# Fitting a nanobody to the helices of a RelE/ParE toxin

One lysine sits at the crossroads of this site, touched by all three binding loops (CDRs) of the starting nanobody. It belongs to a helical face of the target, a type II toxin-antitoxin system RelE/ParE family toxin from Paenibacillaceae. Every structure and outcome here is computed, with no binding measured.

Target: MSSESYIQPFIEQMIRNYRVDIRFKQGVLTEDLADYPKGDLKLILKAILKRFKTNSNPHDTVPGWVLHGDLKGAYKIRLLDEGIRIVYRIAEERADVTIVEIYAVGPRKNEMAYQIAKNRKDW

Starting nanobody: QVQLQESGGGLVQAGGSLRLTCALSERNLDGWTLGWFRQPPGKEREFVASLDLDDGSTHYTDSVKGRFTISRDNAENTLYLQMNSLKTEDTAVYYCAAAFLVLFNTPSEYAYWGQGTQVTVSS

Structure prediction before any mutation:
């Protein structure tokens, strides 16, 4: 089963249900997610969904989601039990949809997720 | 891409039984959720039953618990809905559906749908 069979429906579900357009930076699908088992992939996508499911702007109201330093302007989602971090930013807030860019998914160990995101930083 | 094809609908008297069948085009659906929905006359599509292929867990809407059973035949790549003790309020078009990520079993979470099969329960 290719990633297109579940990633594209996930993107459409997020737009349809929560008015959030999830976009994956180059390398996230083909490198970051490539070797995760299907159970971890579901947990990663669920974590993204839960962050935005209320159709609110949650990044302004929850301390501890914000990244600093070289990644200032980005946010993190933590999967503590799995040791996974997801790095994203709010690229644009339109009246009808919020555009969210996923910059990296990776292990917490050795700050790997953040190093991946730094290499992809374009803001 | 997942294609689904329902069969087994028809006319049945109240108290009777029917078994709906859903043929699946994709064999590698490990970790997916498969579901049955129905659309009663003049109403919106509503959840009936689901089967999580990760752990085999099942969920049913309250009105069908104890009467309907969802099951899967891996050898035939087929999803079933066994419907017993049918009532006139079970009259609907029944749909099978597939999704990678499901939290609430709403129709909007399911990416792939069959064309539907009519079930009519007469008194």
């Amino acid at each position: 089963m290719s990633s297109e069979s579940y990633i594209q429906p996930f993107i459409e579900q997020m737009i349809r249900n929560y008015r959030v357009d999830i976009r994956f930076k180059q390398g996230v699908l083909t490198e970051d997610l490539a070797d995760y088992p299907k159970g971890d992939l579901k947990l990663i996508l669920k974590a993204i969904l839960k962050r935005f499911k209320t159709n609110s702007n949650p990044h302004d109201t929850v301390p501890g989601w914000v990244l600093h330093g070289d990644l200032k302007g980005a946010y993190k989602i933590r999967l503590l039990d799995e040791g996974i971090r997801i790095v994203y930013r709010i690229a644009e807030e339109r009246a009808d949809v919020t555009i969210v860019e996923i910059y990296a998914v990776g292990p917490r160990k050795n700050e790997m997720a953040y190093q991946i995101a730094k290499n992809r930083k374009d803001w | 891409q997942v294609q689904l094809q329902e069969s087994g609908g028809g006319l049945v008297q109240a108290g009777g039984s029917l078994r709906l069948t859903c043929a699946l085009s994709e064999r590698n659906l490990d970790g997916w959720t498969l579901g049955w929905f129905r659309q009663p006359p003049g109403k919106e599509r509503e959840f009936v039953a689901s089967l999580d292929l990760d752990d085999g867990s099942t969920h049913y809407t309250d009105s069908v618990k104890g009467r309907f059973t969802i099951s899967r035949d891996n050898a035939e790549n087929t999803l079933y809905l066994q419907m017993n003790s049918l009532k006139t309020e079970d009259t609907a078009v029944y749909y099978c559906a597939a999704a990678f990520l499901v939290l609430f079993n709403t129709p909007s979470e399911y990416a792939y749908w069959g064309q539907g099969t009519q079930v009519t329960v007469s008194s």

Numbering runs sequentially along each chain, not by an antibody scheme. Mutations are always in the binder, and each variant is compared with the baseline, the best design so far.

## The CDR1 and CDR3 footprint

The first variant combines Gly31Glu, Phe100Leu and Leu101Tyr. Gly31 makes a backbone hydrogen bond to the target's Lys42, while Phe100 and Leu101 together cover its Tyr6, Phe10, Lys42, Leu45 and Lys46. With these mutations, the binder is predicted to bind worse. No reliable pose emerges, so the cause stays open.

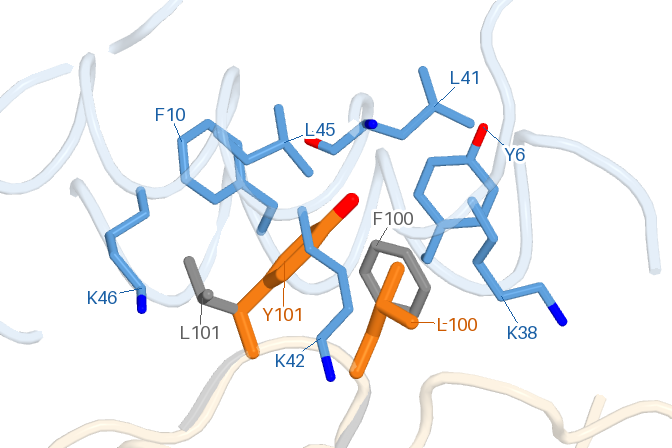
Leu101Tyr and Phe100Leu, overlaid on the earlier pose near Tyr6, Phe10, Lys42 and Leu45, with old side chains gray, new ones orange and target residues blue. Dashes in these pictures mark polar contacts in a single prediction; a bond that most other predictions lack is treated as absent in the text.

Leu103Val, Ser108Tyr and Tyr112Thr alter CDR3. Leu103 rests on the target's Lys46 and Leu49, Ser108 hydrogen-bonds to Arg16 and Asn17, and Tyr112 meets Ser5 and Pro9. This variant is predicted to reduce affinity. Its placement is uncertain, so no single mutation can be blamed.

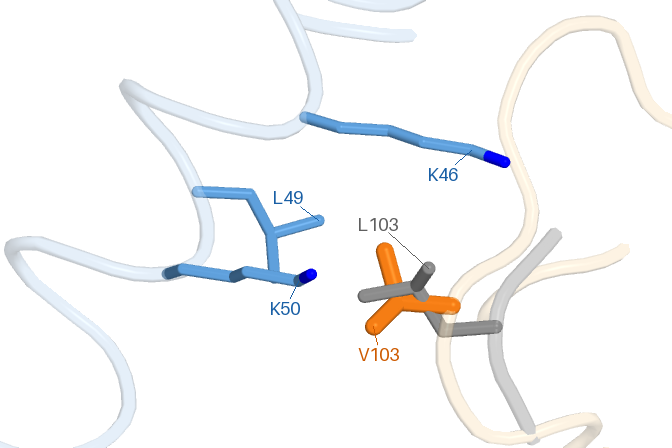
Leu103Val beside the target's Lys46, Leu49 and Lys50.

Asp30Ser and Ser108Gly replace residues that hydrogen-bond to the target's Lys38 and to its Arg16 and Asn17, respectively. The computed call is unfavorable. Again there is no trustworthy pose to explain it.

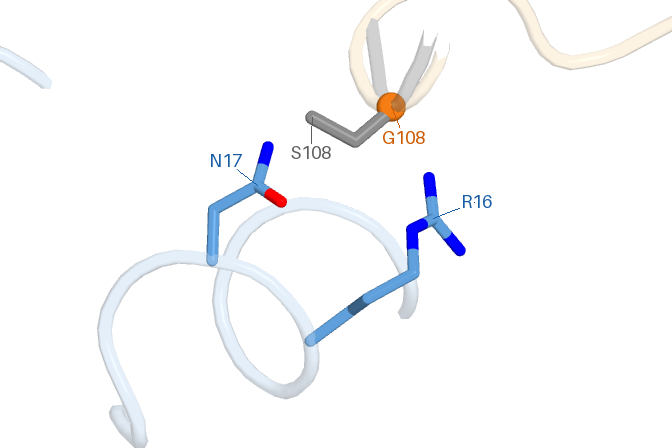
Ser108Gly, overlaid on the earlier pose near the target's Arg16 and Asn17.

Trp32Tyr and Phe104Glu change two aromatics: Trp32 lies against the target's Met1 and Ser5, and Phe104 grazes Tyr18. The predicted consequence is strengthened binding, and this becomes the baseline. The pose shifts, with Tyr32 on Pro9, Glu104 salt-bridged to Lys53, and Phe100 gaining Pro9, Phe10 and Gln13. An acid plausibly suits this lysine-rich helix, though either mutation could be responsible.

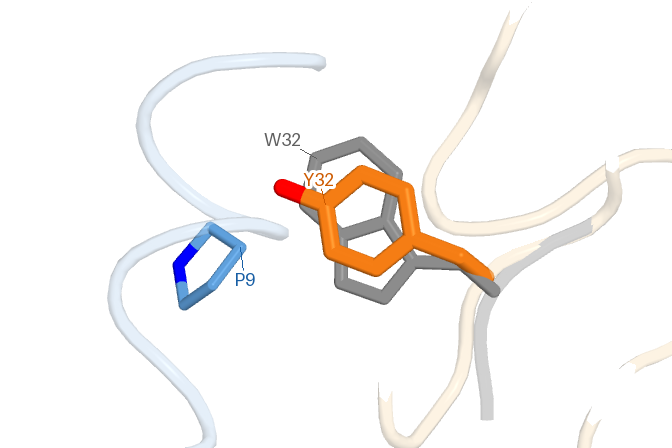
Trp32Tyr at the target's Pro9, with the old binder overlaid on the new pose.

## Around the target's Tyr6, Lys38 and Lys42

Asp30Ser returns, with Val102Ala. In this baseline Asp30 has no stable contact and Val102 only brushes the target's Lys46. Given both, the binder is expected to bind worse. Ser30 reaches Tyr6 and Lys38, but Phe100 and Glu109 lose hydrogen bonds to Gln13 and Asn17, which may outweigh the gain.

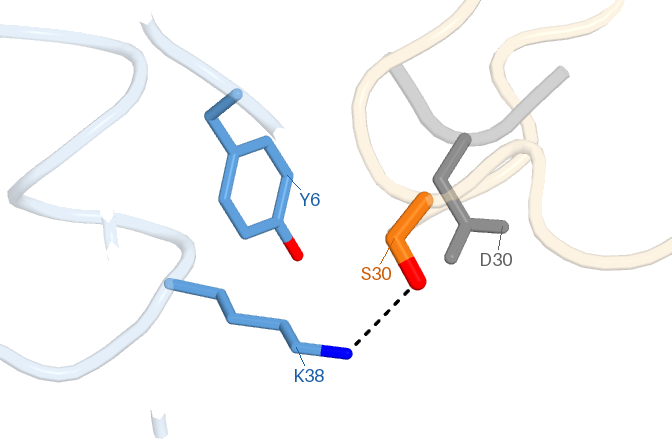
Asp30Ser beside the target's Tyr6 and Lys38.

Gly31Phe adds a ring where the binder currently makes no lasting contact. It is predicted to enhance affinity greatly and joins the baseline. Phe31 nestles against the target's Met1, Tyr6, Lys38, Leu41, Lys42 and Leu45. Lysines have long hydrocarbon stems beneath their charged tips, so the ring probably fills a greasy hollow that glycine leaves empty.

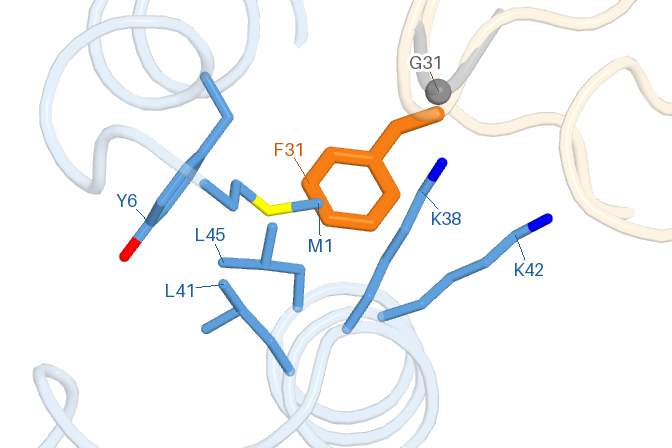
Gly31Phe among the target's Met1, Tyr6, Lys38, Leu41, Lys42 and Leu45.

Next come Tyr32Asp, Leu103Ile and Ser108Asp. Tyr32 skims the target's Pro9, Leu103 spans Lys46, Leu49, Lys50 and Lys53, and Ser108 makes a backbone hydrogen bond to Arg16. The prediction is unfavorable. Asp108 gains a salt bridge to Lys53, but Ile103 loses that lysine, Asp32 has no steady partner and Phe31 slips off Tyr6. The new charge pair apparently cannot repay the lost packing.

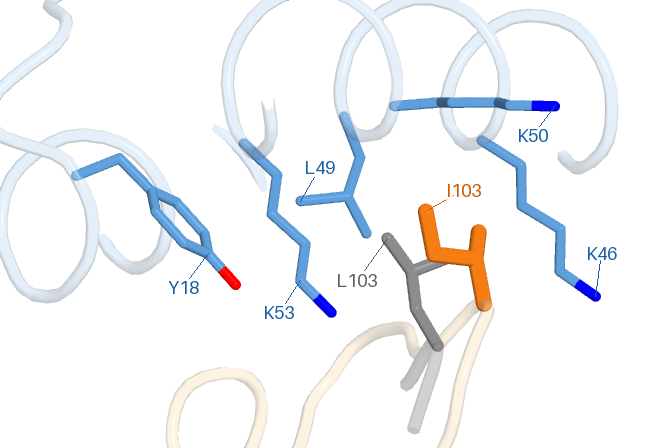
Leu103Ile near the target's Lys46, Leu49, Lys50 and Lys53.

Asp30Ser and Phe31Gly replace a residue salt-bridged to the target's Lys38 and the ring lying between Tyr6 and Leu45. The expected consequence is greatly weakened binding. Ser30 still hydrogen-bonds to Lys38, but Gly31 only grazes Tyr6. Given what Gly31Phe does alone, the emptied hollow is the likely cause.

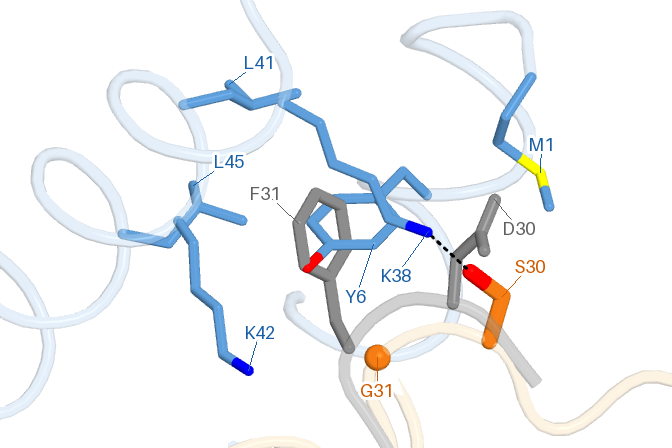
Phe31Gly and Asp30Ser near the target's Tyr6, Lys38, Lys42 and Leu45.

Asp52Val changes a CDR2 residue that forms a salt bridge with the target's Lys42. With it, the binder is predicted to bind far worse. Val52 hardly reaches the lysine, and the binder's Asp54 also loses its bridge to Lys38. Lys42 seems to need a countercharge at its tip as well as packing along its stem.

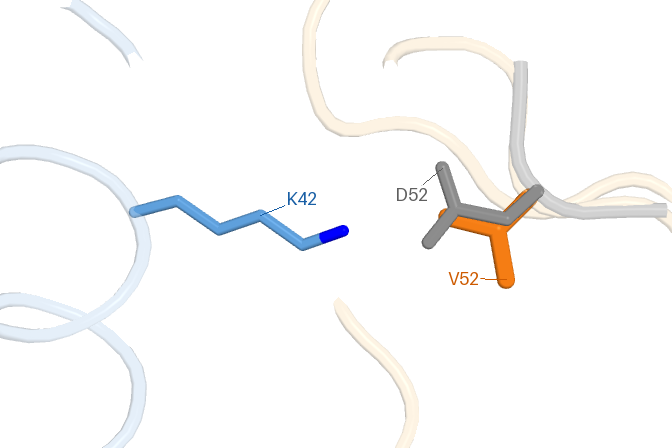
Asp52Val beside the target's Lys42.

Asp30Trp and Phe31Trp enlarge the residue paired with the target's Lys38 and the ring in the hollow. The variant is predicted to lower affinity. Trp31 keeps most of phenylalanine's contacts, while Trp30 touches only Met1. Extra bulk appears to buy nothing, though the two effects cannot be separated.

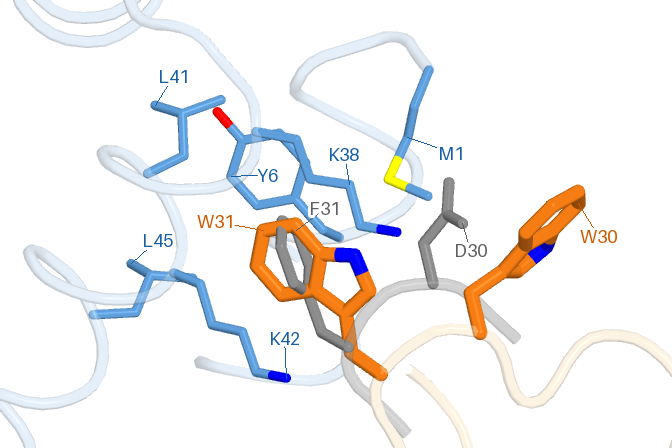
Phe31Trp and Asp30Trp near the target's Met1, Tyr6, Lys38 and Lys42.

## From the target's Lys46 to Lys53

Tyr32Ile and Leu103Trp replace a light touch on the target's Pro9 and broad packing from Lys46 to Lys53. The computed verdict is strongly unfavorable. Ile32 finds no stable contact, and Trp103 keeps the lysines but loses Leu49. Leucine may simply fit this patch better, although position 32 could share the blame.

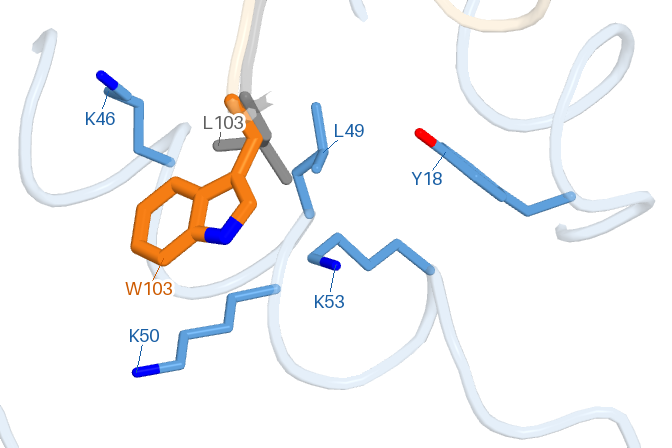
Leu103Trp near the target's Lys46, Leu49, Lys50 and Lys53.

Tyr32Trp, Val102Ala and Glu104Thr alter glancing contacts with the target's Pro9 and Lys46, plus the salt bridge to Lys53. The predicted consequence is weakened binding. Trp32 and Ala102 remain peripheral, while neutral Thr104 cannot form the bridge, a plausible source of the loss.

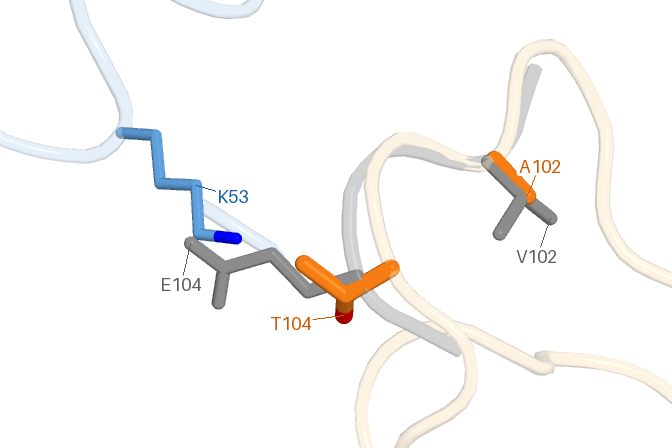
Glu104Thr and Val102Ala, with the target's Lys53.

## The rim and the two ends of the site

Val102Trp, Glu109Thr and Tyr110Gln change rim residues: Val102 brushes the target's Lys46, Glu109 skims Arg16, Asn17 and Tyr18, and Tyr110 grazes Arg16. So mutated, the binder is expected to bind far worse. The new side chains make little contact, which hardly explains so large a drop. Leu101 and Ser108 do lose backbone hydrogen bonds to Gln13 and Arg16, hinting at a disturbed loop.

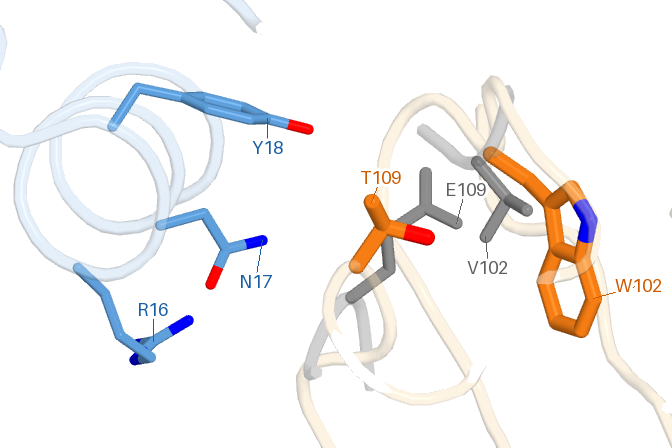
Glu109Thr and Val102Trp, with the target's Arg16, Asn17 and Tyr18.

Asp30Ser and Phe31Gly reappear with Glu104Asp, changing the residues that meet the target at Lys38, in the hollow and at Lys53. This variant is predicted to reduce affinity. Asp104 keeps the Lys53 bridge, but Gly31 again leaves the hollow vacant. The drop is smaller than without Glu104Asp, so the shorter acid is probably not the problem.

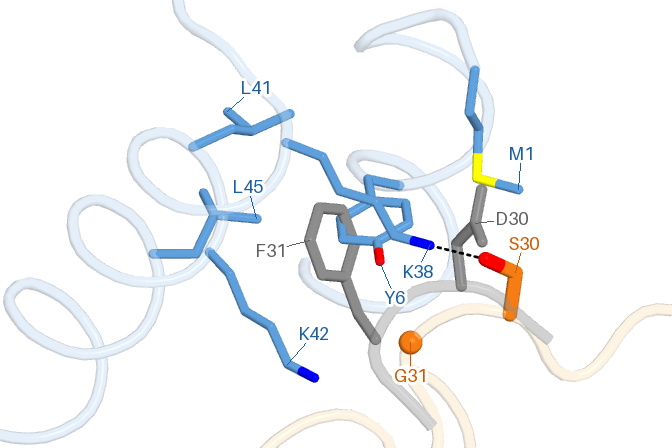
Phe31Gly and Asp30Ser near the target's Tyr6, Lys38, Leu41 and Lys42.

Val102Pro and Ser108Pro replace a faint contact with the target's Lys46 and a residue whose backbone hydrogen-bonds to Arg16. The computed call is favorable, and both enter the baseline. The prolines keep those contacts while Leu101 loses Phe10 and Gln13, so contacts do not explain the gain. Proline restricts the backbone and may hold CDR3 in a suitable shape.

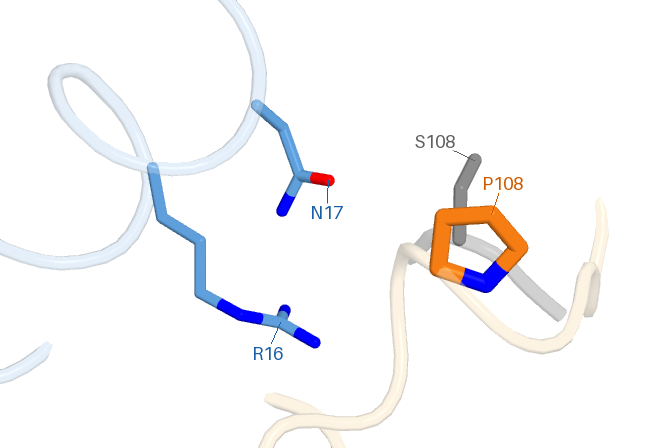
Ser108Pro beside the target's Arg16 and Asn17.

Asp30Thr, Leu34Ile and Glu109Leu change a salt bridge to the target's Lys38, a residue with no stable target contact, and a loose touch around Asn17. The predicted consequence is strengthened binding, and the mutations are kept. Thr30 rests on Met1, Ile34 stays off the target, and Leu109 packs against Asn17. Closer packing at the edges may help, and the Asp30 bridge appears dispensable, perhaps because Asp54 also pairs with Lys38.

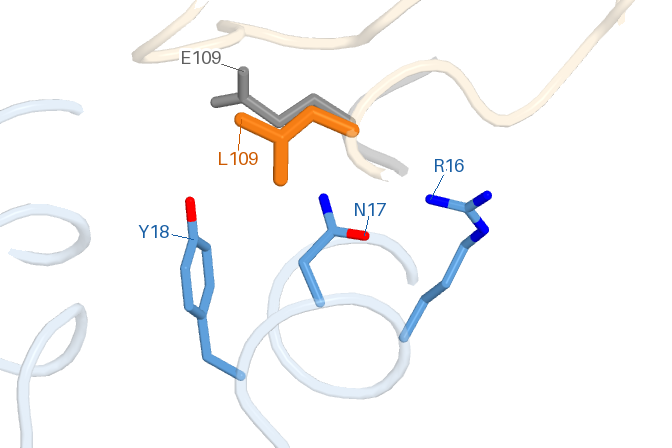
Glu109Leu near the target's Arg16, Asn17 and Tyr18.

## The whole interface

That variant is the best overall, with a confidently modelled interface and far better predicted binding than the start. It carries Asp30Thr, Gly31Phe, Trp32Tyr, Leu34Ile, Val102Pro, Phe104Glu, Ser108Pro and Glu109Leu.

Final nanobody: QVQLQESGGGLVQAGGSLRLTCALSERNLTFYTIGWFRQPPGKEREFVASLDLDDGSTHYTDSVKGRFTISRDNAENTLYLQMNSLKTEDTAVYYCAAAFLPLENTPPLYAYWGQGTQVTVSS

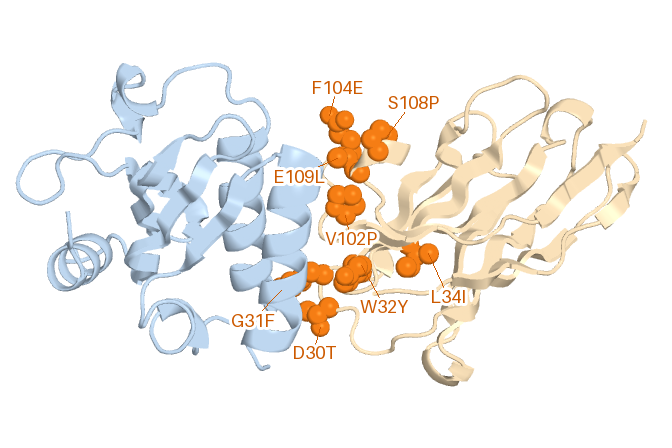
The final complex, with the target pale blue, the binder pale orange and side chains that differ from the start as orange spheres.

The predictions favor a binder that covers this target's greasy surfaces and pairs acids with its lysine tips. The clearest preferences, each tested alone, are phenylalanine at binder position 31, against the target's Tyr6, Leu41 and Leu45, and aspartate at 52, facing Lys42. Asp54 adds bridges to Lys38 and Lys42, and an acid at 104 meets Lys53. Phe100, Leu101 and Leu103 form a hydrophobic strip running from the target's Tyr6 and Phe10 to Leu49.

Support for Tyr32 on the target's Pro9, prolines at 102 and 108, Thr30 and Leu109 comes only from combined mutations. The predictions argue against emptying position 31 or removing the charge at 52 and, less firmly, against a neutral residue at 104, replacing Leu103, or adding tryptophan bulk at 30, 31 or 102.